Substitutions at the interface between a minibinder and HypA

The starting design is an 88-residue minibinder that lies along an exposed strand of its target and rests its sheet against the neighbouring helix. The target is the hydrogenase maturation factor HypA from Planctomycetota.

Target sequence: MHETSLVRSLVRQVDQIATDHDANADAVQDITIEIGPLSGVEPELVRMAYDQLCYQEPRPPATLTIELSSLQVRCLDCESDTELQDFMFRCGQCHSGRVRVISGDEFRLLSITFEEGATLA

Starting design: MRSSERRTIRFEGKLLEAWRDPDTGRWVLSLFDPEAATPARRRIDAPGTPFILVFDDTDAALYRALEALALKAGVRDVREAARRLFGI

Folding the sequences together gives this model.
Amino acid sequence: MHETSLVRSLVRQVDQIATDHDANADAVQDITIEIGPLSGVEPELVRMAYDQLCYQEPRPPATLTIELSSLQVRCLDCESDTELQDFMFRCGQCHSGRVRVISGDEFRLLSITFEEGATLA
Amino acid sequence: MRSSERRTIRFEGKLLEAWRDPDTGRWVLSLFDPEAATPARRRIDAPGTPFILVFDDTDAALYRALEALALKAGVRDVREAARRLFGI
Repeated sequence: MHETSLVRSLVRQVDQIATDHDANADAVQDITIEIGPLSGVEPELVRMAYDQLCYQEPRPPATLTIELSSLQVRCLDCESDTELQDFMFRCGQCHSGRVRVISGDEFRLLSITFEEGATLA
Repeated sequence: MRSSERRTIRFEGKLLEAWRDPDTGRWVLSLFDPEAATPARRRIDAPGTPFILVFDDTDAALYRALEALALKAGVRDVREAARRLFGI
């Protein structure tokens, strides 16, 4: 699964960020990520990969919260923004095909939440 | 089994990481902006920490993925970042 590599990279970075703030990686309670429709990954497969990775680890699993972003484009001709529902890459105002993706093309870490007793530096 | 490889550079105030998954041989690129991170009592908000899986192992594919990663974060000298991360 492609999603396994992204999830491994995500967890590595979460652990590093926790360590950089003098927190134990085992104190991570929640991880919030954002997945867009053009990110190249499927949210259900990300969750399956995350659950599988957590099953293999000796620590308590953090909750993974997945937020879905919308697909938005900016018209290069009229500068209007359009939220697309159907992958028809056209401006909703002038119907130009000259559009640039401005949202919905990423897999991103948004936040890390730690247990109540954790001490951050 | 291929061993993992991780490369991390600090560049224009960002932390750019390339991690090579040992199971697939594919790179995952990520960008973390420590200046955008907002630590609070029990939470770190890290908005815009993107990750990109690179399917092709060509220099062009690595460059394009790094460029996409850098564009939204305001990294100005993508070519130098590519040179430092990958020698390309």

Binder Arg42, Ile44, Ala46, Thr49 and Phe51 form backbone hydrogen bonds along the target strand from Phe107 to Phe114. The side chains of Ile44 and Phe51 also reach the target helix, where binder Trp19, Val28 and Phe32 add packing. All structures and outcomes here are computed, with a prediction rather than an experiment deciding each comparison.

1. Q: The candidate carries R43E, T49I and F51Y. Binder Arg43 grazes the target strand, Thr49 pairs with target Leu109, and Phe51 nestles among target Ser9, Leu10, Gln13 and Phe107. What is the expected affinity change?

A: A large decrease. No reliable bound arrangement emerges, so there are no new contacts to read. All three positions lie along the paired strand, which may be disturbed, but their effects cannot be separated.

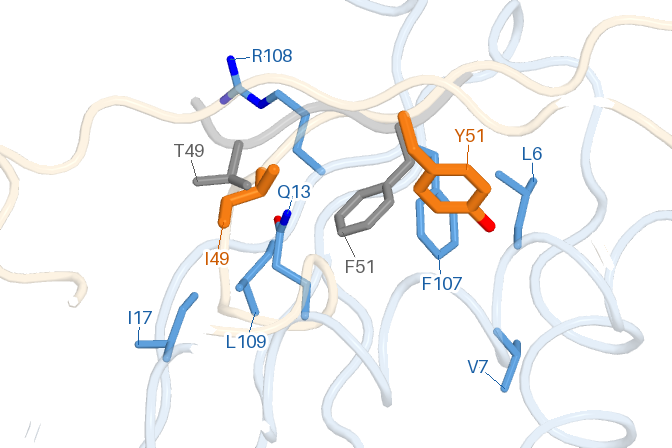
F51Y and T49I overlaid on the earlier pose near target Gln13, Phe107 and Leu109, with old side chains gray, new ones orange and target residues blue. Each close-up shows one of several predicted models, with close polar atoms joined by dashes; some don't hold up in repeat predictions, and the text doesn't count them.

2. Q: Binder Asp23 forms a salt bridge with target Arg8, Ser30 hydrogen-bonds to target Gln13, and Phe32 leans on target Ile17. Do D23E, S30N and F32A reduce predicted affinity?

A: Yes, sharply, and the binder can no longer be placed with confidence. Removing the aromatic ring may uncover the helix, while lengthening the polar side chains may misalign their bonds.

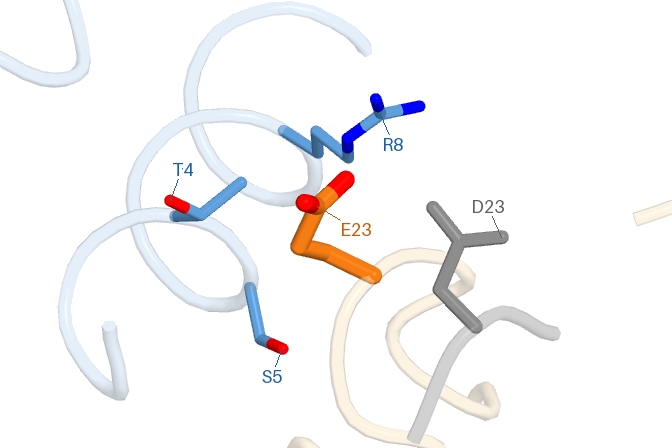
D23E overlaid on the earlier pose beside target Thr4, Ser5 and Arg8.

3. Q: Binder Arg42 bonds to target Gln29 and Phe114, Ile44 sits among target Ile17, His21 and Phe114, and Phe55 meets target His2. Where does the prediction put R42N, I44P and F55R: stronger binder, weaker binder or no change?

A: Much weaker binder, with no dependable complex. Proline has no backbone NH, so I44P plausibly disrupts the pairing with target Ile112, although the other substitutions may contribute.

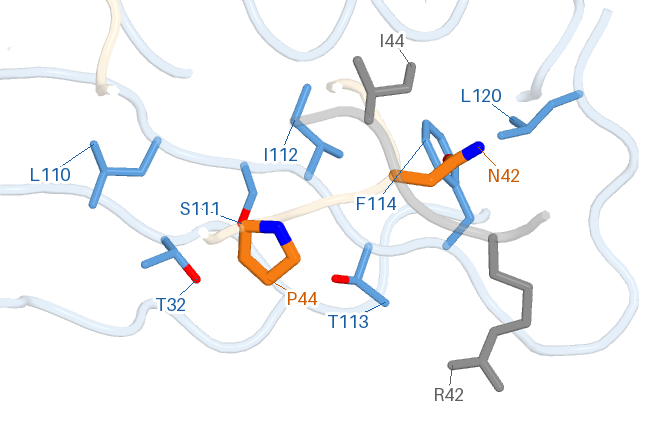
I44P and R42N overlaid on the earlier pose near target Ile112 and Phe114.

4. Q: Binder Pro47 brushes target Leu109 and Leu110, Thr49 pairs with that same Leu109, and Leu53 contacts target His2 and Leu6. Is the P47F, T49W, L53N candidate predicted to bind more strongly than the best design so far?

A: No, far more weakly, and its placement is uncertain. The paired strand may lack room for two bulky aromatic groups.

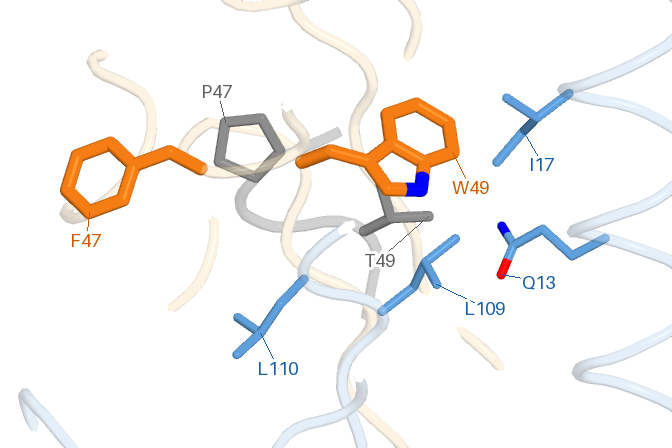
T49W and P47F with target Gln13, Ile17, Leu109 and Leu110.

5. Q: Binder Ala46 pairs with target Leu110, Pro50 rests on target Arg108, and Phe55 on target His2. Do A46V, P50I and F55A sacrifice modelled binding strength?

A: Yes, a great deal, and no trustworthy interface remains. Branched side chains may crowd the strand, or the lost ring may matter. The starting design is still the best so far.

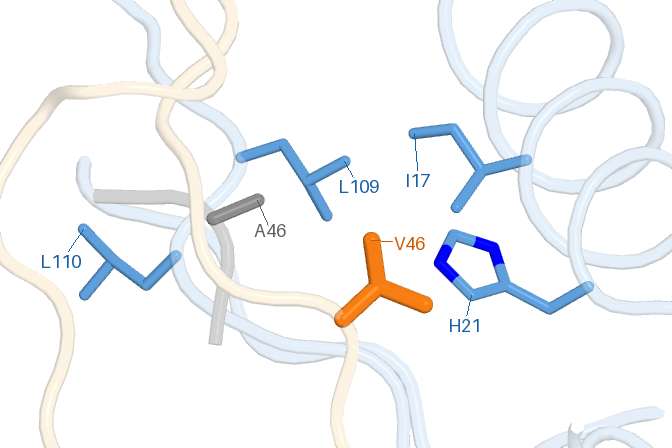
A46V overlaid on the earlier pose near target Ile17, Leu109 and Leu110.

6. Q: Binder Ala37 has no steady partner, Pro50 touches target Arg108, and Leu53 touches target His2 and Leu6. Should A37V, P50E and L53Q count as a predicted gain of binding?

A: Yes, a large gain, and all three are carried forward. Val37 grazes target His21, Glu50 lies against target Glu106 and Arg108, and Gln53 bonds to the backbone of target His2 while still touching Leu6. Binder Glu17 also gains a salt bridge to target Arg12. The added contacts may outweigh Glu50's closeness to the like-charged target Asp105, but no single substitution can be credited.

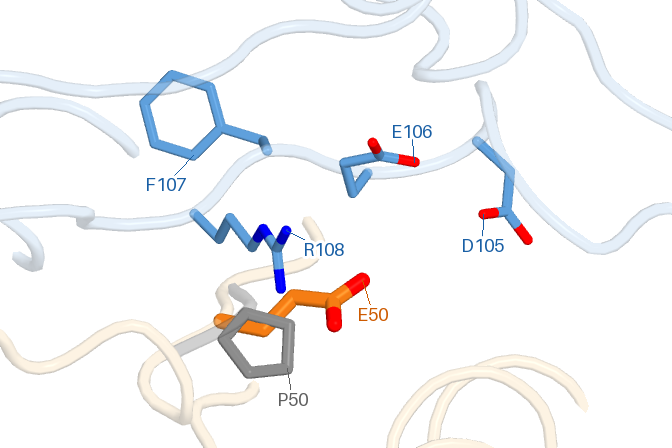
P50E with target Asp105, Glu106, Phe107 and Arg108.

7. Q: Binder Val28 covers target Ser5, Leu6 and Ser9, Phe32 covers target Gln13 and Ile17, and Ile52 skims target Leu6. What affinity change is expected from V28T, F32Y and I52V?

A: A large decrease. Thr28 keeps only target Ser9, Tyr32 keeps only target Ile17, and Val52 remains peripheral. Adding hydroxyls probably loosens the fit against the helix, and a new salt bridge from binder Glu50 to target Arg108 does not compensate.

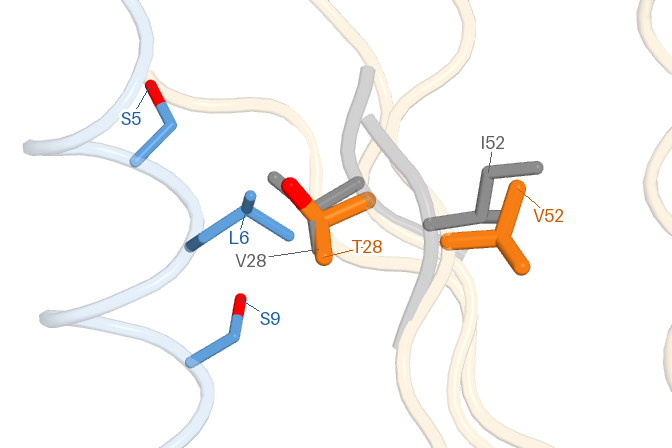
V28T and I52V with target Ser5, Leu6 and Ser9.

8. Q: Binder Arg26 touches target His2, Arg42 bonds to target Gln29 and Phe114, and Gln53 bonds to the backbone of target His2. Do R26K, R42D and Q53V reduce computed affinity?

A: No, they leave it about the same, and they are not kept. Lys26 and Val53 let go of target His2, but Val53 still touches target Leu6. Asp42 retains its pairing with target Phe114 and bonds to the backbone of target Gly117. None of the old side chains appears indispensable.

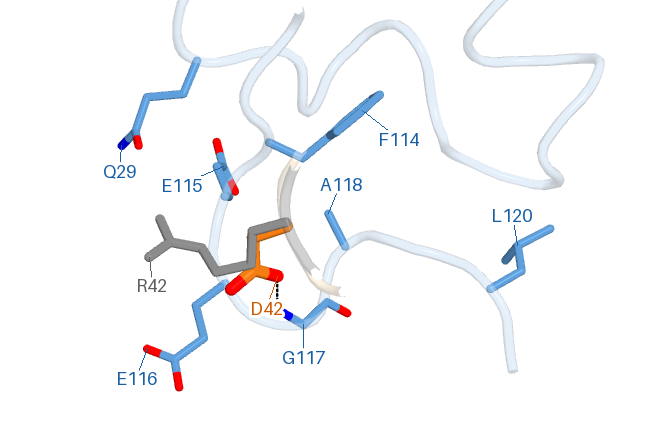
R42D with target Gln29, Phe114, Glu116 and Gly117.

9. Q: Binder Val28 sits on target Ser5, Leu6 and Ser9, while Val37 just reaches target His21 and Asp45 skims target Leu110 and Ser111. Do V28L, V37M and D45L sort as a predicted stronger binder, weaker binder or no change?

A: Much weaker binder, without a credible docking position. Leucine at 28 may be too long for the space against the helix, though no contacts are available to confirm this.

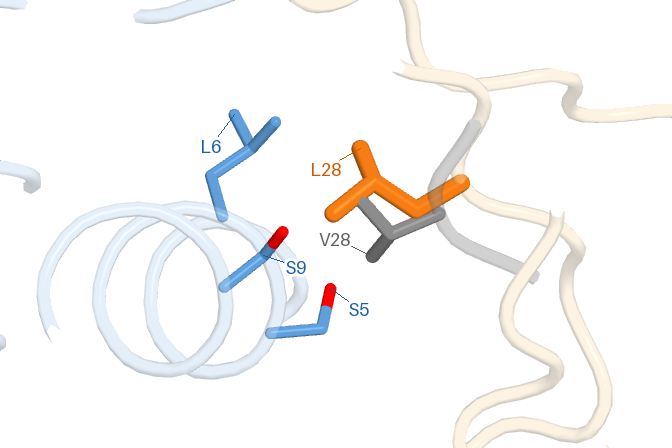
V28L with target Ser5, Leu6 and Ser9.

10. Q: Binder Pro39 rests on target His21, Arg41 grazes target Leu120, and Ile52 grazes target Leu6. Is the P39V, R41P, I52L candidate a stronger binder in the prediction than the best design so far?

A: Yes, far stronger, and all three are carried forward. Val39 now lies against target Leu120, Pro41 lightly meets target Ala118 and Leu120, and Leu52 stays marginal. Nonpolar contact with the target's tail and a stiffer binder loop may help, but these modest contact changes do not fully explain the gain.

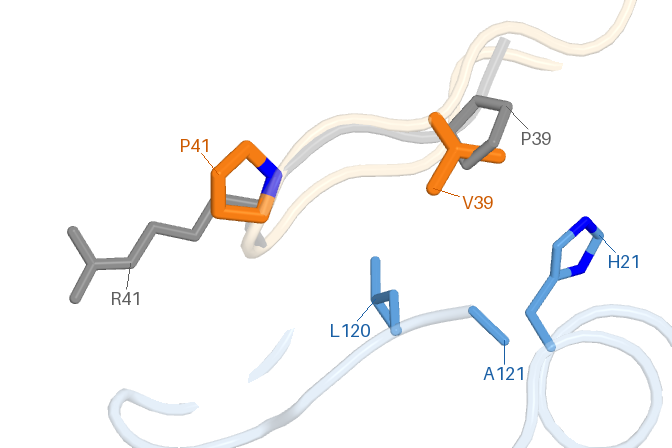
P39V and R41P with target His21, Leu120 and Ala121.

11. Q: Binder Arg42 contacts target Phe114 and Glu116, Ala46 pairs with target Leu110, and Glu50 lies on target Glu106 and Arg108. Do R42D, A46V and E50I sacrifice predicted strength?

A: Yes, strength is sacrificed. Asp42 keeps only its backbone pairing, Val46 adds contact with target Ile17 and Leu109, and Ile50 retains the old packing partners. Since R42D appears in the neutral candidate 8, crowding at 46 or the lost charge at 50 may matter more.

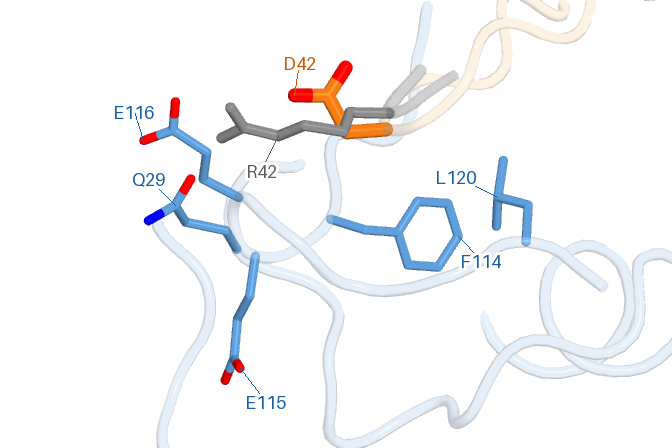
R42D with target Gln29, Phe114, Glu115 and Glu116.

12. Q: Binder Pro41 brushes the target's tail, Arg42 contacts target Phe114 and Glu116, and Phe51 sits among target Ser9, Leu10, Gln13 and Phe107. Should P41N, R42N and F51Y be considered a modelled gain of binding?

A: No, binding is lost in part. Asn41 stays peripheral and Asn42 stays paired. Tyr51 bonds to the backbone of target Ser9 and Leu10 but leaves Gln13, while binder Trp19 slips off target Arg8. Accommodating the hydroxyl may shift the sheet against the helix.

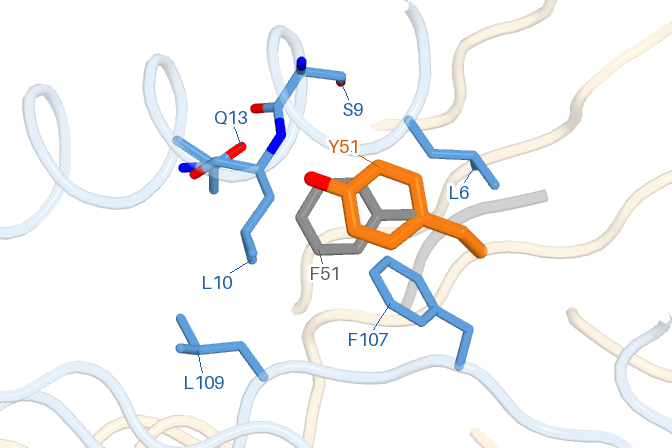
F51Y with target Ser9, Leu10, Gln13 and Phe107.

13. Q: Binder Pro41 skims target Ala118 and Leu120, Ala46 pairs with target Leu110, and Gln53 touches target His2 and Leu6. What is the expected affinity change for P41A, A46M and Q53D?

A: A large decrease. Ala41 remains marginal, Met46 spreads over target Ile17, Leu109, Ser111 and Ile112, and Asp53 bonds to target His2. However, binder Phe32, Pro47 and Phe55 lose contacts, suggesting that the longer methionine gains its place at the expense of the surrounding fit.

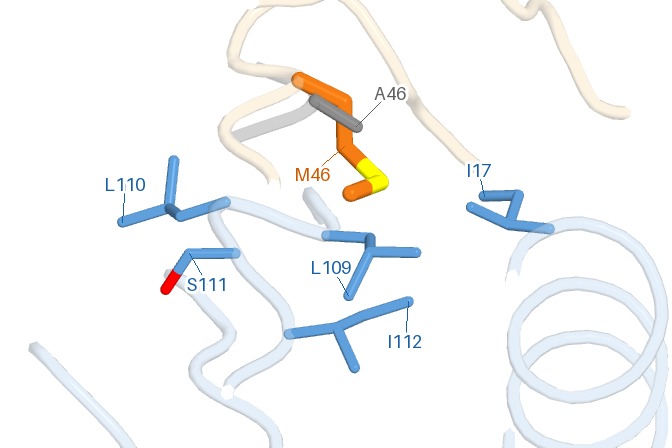
A46M with target Ile17, Leu109, Ser111 and Ile112.

14. Q: Binder Pro41 grazes the target's tail, Pro47 bonds through its backbone to target Arg108, and Phe51 lies between the target's helix and strand. Do P41N, P47T and F51Y reduce predicted affinity?

A: Yes, greatly. Asn41 has no steady partner, and Thr47 trades the bond for contact with target Leu110. Tyr51 again bonds to the helix as binder Trp19 and Asp21 lose packing. The recurrence points toward the tyrosine, although P41N is also shared with candidate 12.

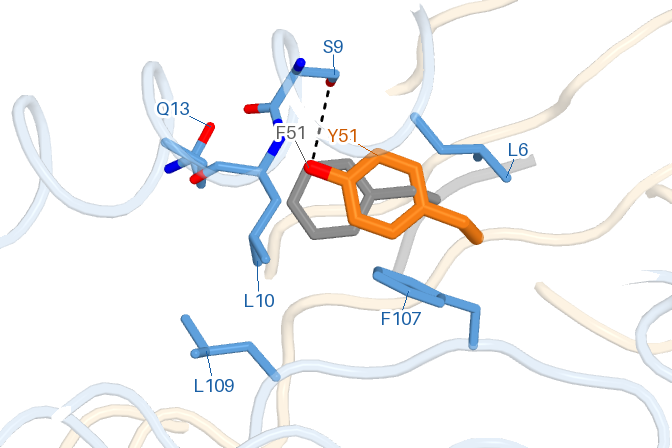
F51Y with target Leu6, Ser9, Leu10 and Phe107.

15. Q: Binder Val39 touches target Leu120, Arg42 touches target Phe114 and Glu116, and Phe55 touches target His2. Which predicted bin takes V39R, R42D and F55R: stronger binder, weaker binder or no change?

A: Weaker binder. Arg39 turns to target His21, Arg55 bonds to target His2 and Gly40, and Asp42 sits close to the likewise negative target Glu116. Exposed hydrogen bonds compete with water, so they may not repay the lost packing and added repulsion.

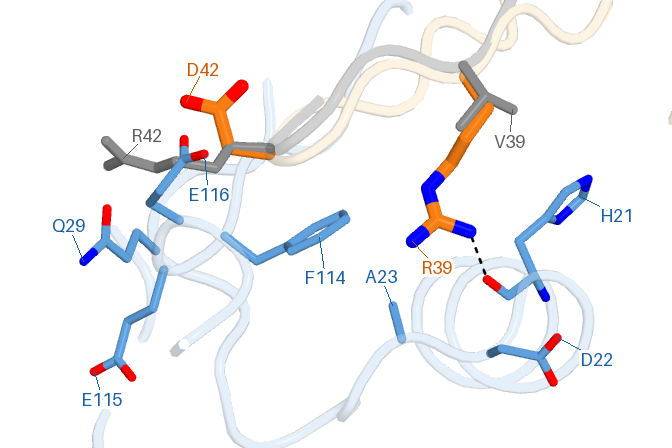
R42D and V39R with target His21, Phe114 and Glu116.

16. Q: Binder Ile44 fits among target Ile17, His21, Phe114 and Leu120, Glu50 meets target Glu106 and Arg108, and Gln53 meets target His2 and Leu6. Are I44A, E50L and Q53R expected to make a stronger binder than the best design so far?

A: No, a far weaker one. Ala44 touches only target Ile112, Leu50 keeps only target Arg108, and Arg53 swings to target Glu3 and Gly40. Emptying the hydrophobic site around position 44 probably costs more than the new salt bridge to Glu3 returns.

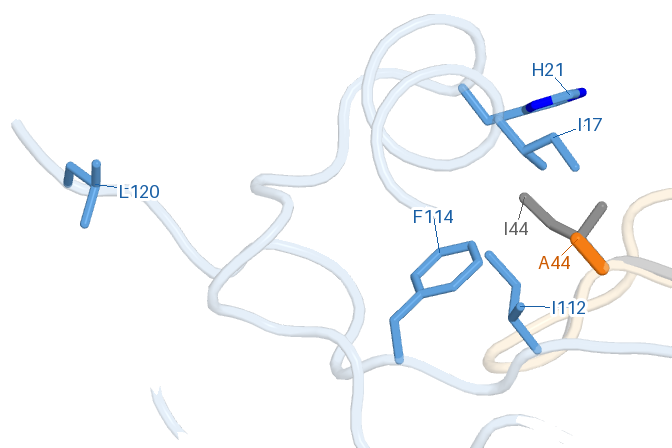
I44A with target Ile17, His21, Ile112, Phe114 and Leu120.

17. Q: Binder Asp23 forms a salt bridge with target Arg8, Arg43 skims the target strand, and Ala46 pairs with target Leu110. Do D23N, R43E and A46L sacrifice computed binding strength?

A: Yes, it falls. Asn23 loses the salt bridge, and Glu43 stays peripheral. Leu46 reaches target Ile17, Leu109 and Ile112 while binder Phe32 comes off the helix. Both the missing charge and crowding around target Ile17 are plausible causes.

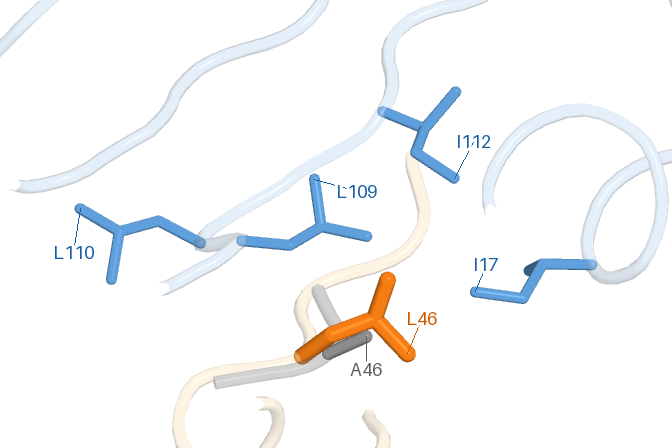
A46L with target Ile17, Leu109, Leu110 and Ile112.

18. Q: Binder Arg6 lies against the like-charged target Arg12, Ser30 now has no steady partner, and Leu52 grazes target Leu6. Should R6Q, S30N and L52W be considered a predicted gain of binding?

A: No, they lose binding. Gln6 bonds to target Arg12, Asn30 bonds to target Gln13, and Trp52 brushes target Leu6 and Asp105. These contacts look favorable or harmless and do not explain the result.

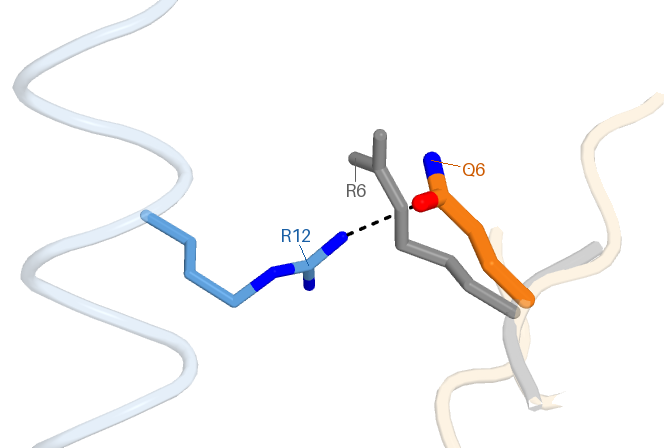
R6Q with target Arg12.

19. Q: Binder Ile44 and Phe51 pair with target Ile112 and Phe107, respectively, and both reach the helix, while Asp45 skims target Leu110 and Ser111. What affinity change is expected from I44V, D45P and F51Y?

A: A large decrease, with no convincing bound structure. Proline may distort the binder strand just as the shorter valine and the added hydroxyl alter its main packing sites.

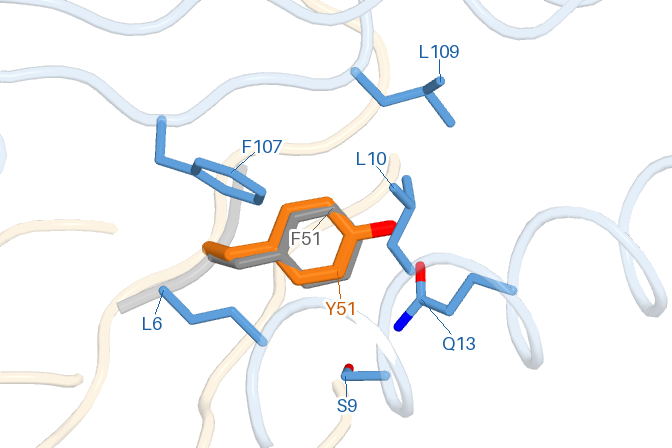
F51Y with target Leu10, Gln13, Phe107 and Leu109.

The best design overall is candidate 10, which carries A37V, P39V, R41P, P50E, I52L and L53Q. It is predicted to bind far better than the starting design, and its interface is modelled with confidence.

Final design: MRSSERRTIRFEGKLLEAWRDPDTGRWVLSLFDPEAVTVAPRRIDAPGTEFLQVFDDTDAALYRALEALALKAGVRDVREAARRLFGI

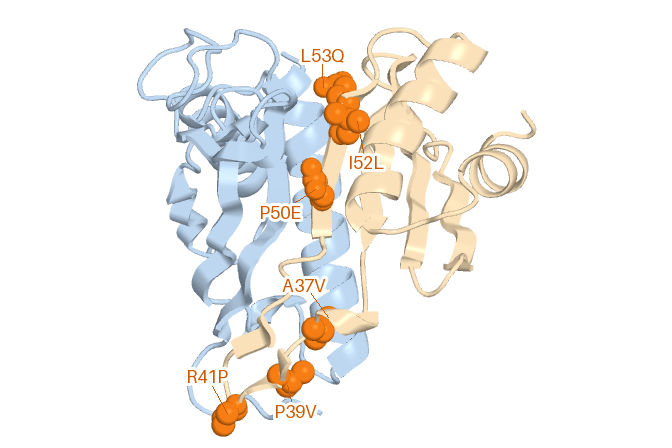
The whole final complex, with the target pale blue, the binder pale orange and the side chains that differ from the start as orange spheres.

The predictions favor a binder whose backbone, from position 42 to 51, pairs with the target strand from Phe107 to Phe114. Hydrophobic Ile44 and Phe51 appear to anchor this binder segment, with a small alanine at 46 between them. Against the target helix, the favored binder keeps aromatic Trp19 and Phe32 and compact Val28, and offers acidic side chains to target Arg8 and Arg12.

At the binder's edges, the gains come in groups: Val37, Glu50 and Gln53, then Val39, Pro41 and Leu52. Position 53 accepts glutamine or, in one combination, valine against target Leu6, and position 42 seems to matter more for its backbone than for its side chain.

Because the substitutions come together, individual blame remains an inference. Still, the predictions disfavor candidates with tyrosine at binder position 51, a smaller residue at 44, a larger one at 46, proline at 44 or 45, or replacements for Val28, Phe32 and Phe55. Extra hydrogen bonds or packing do not improve predicted binding when the surrounding fit is lost.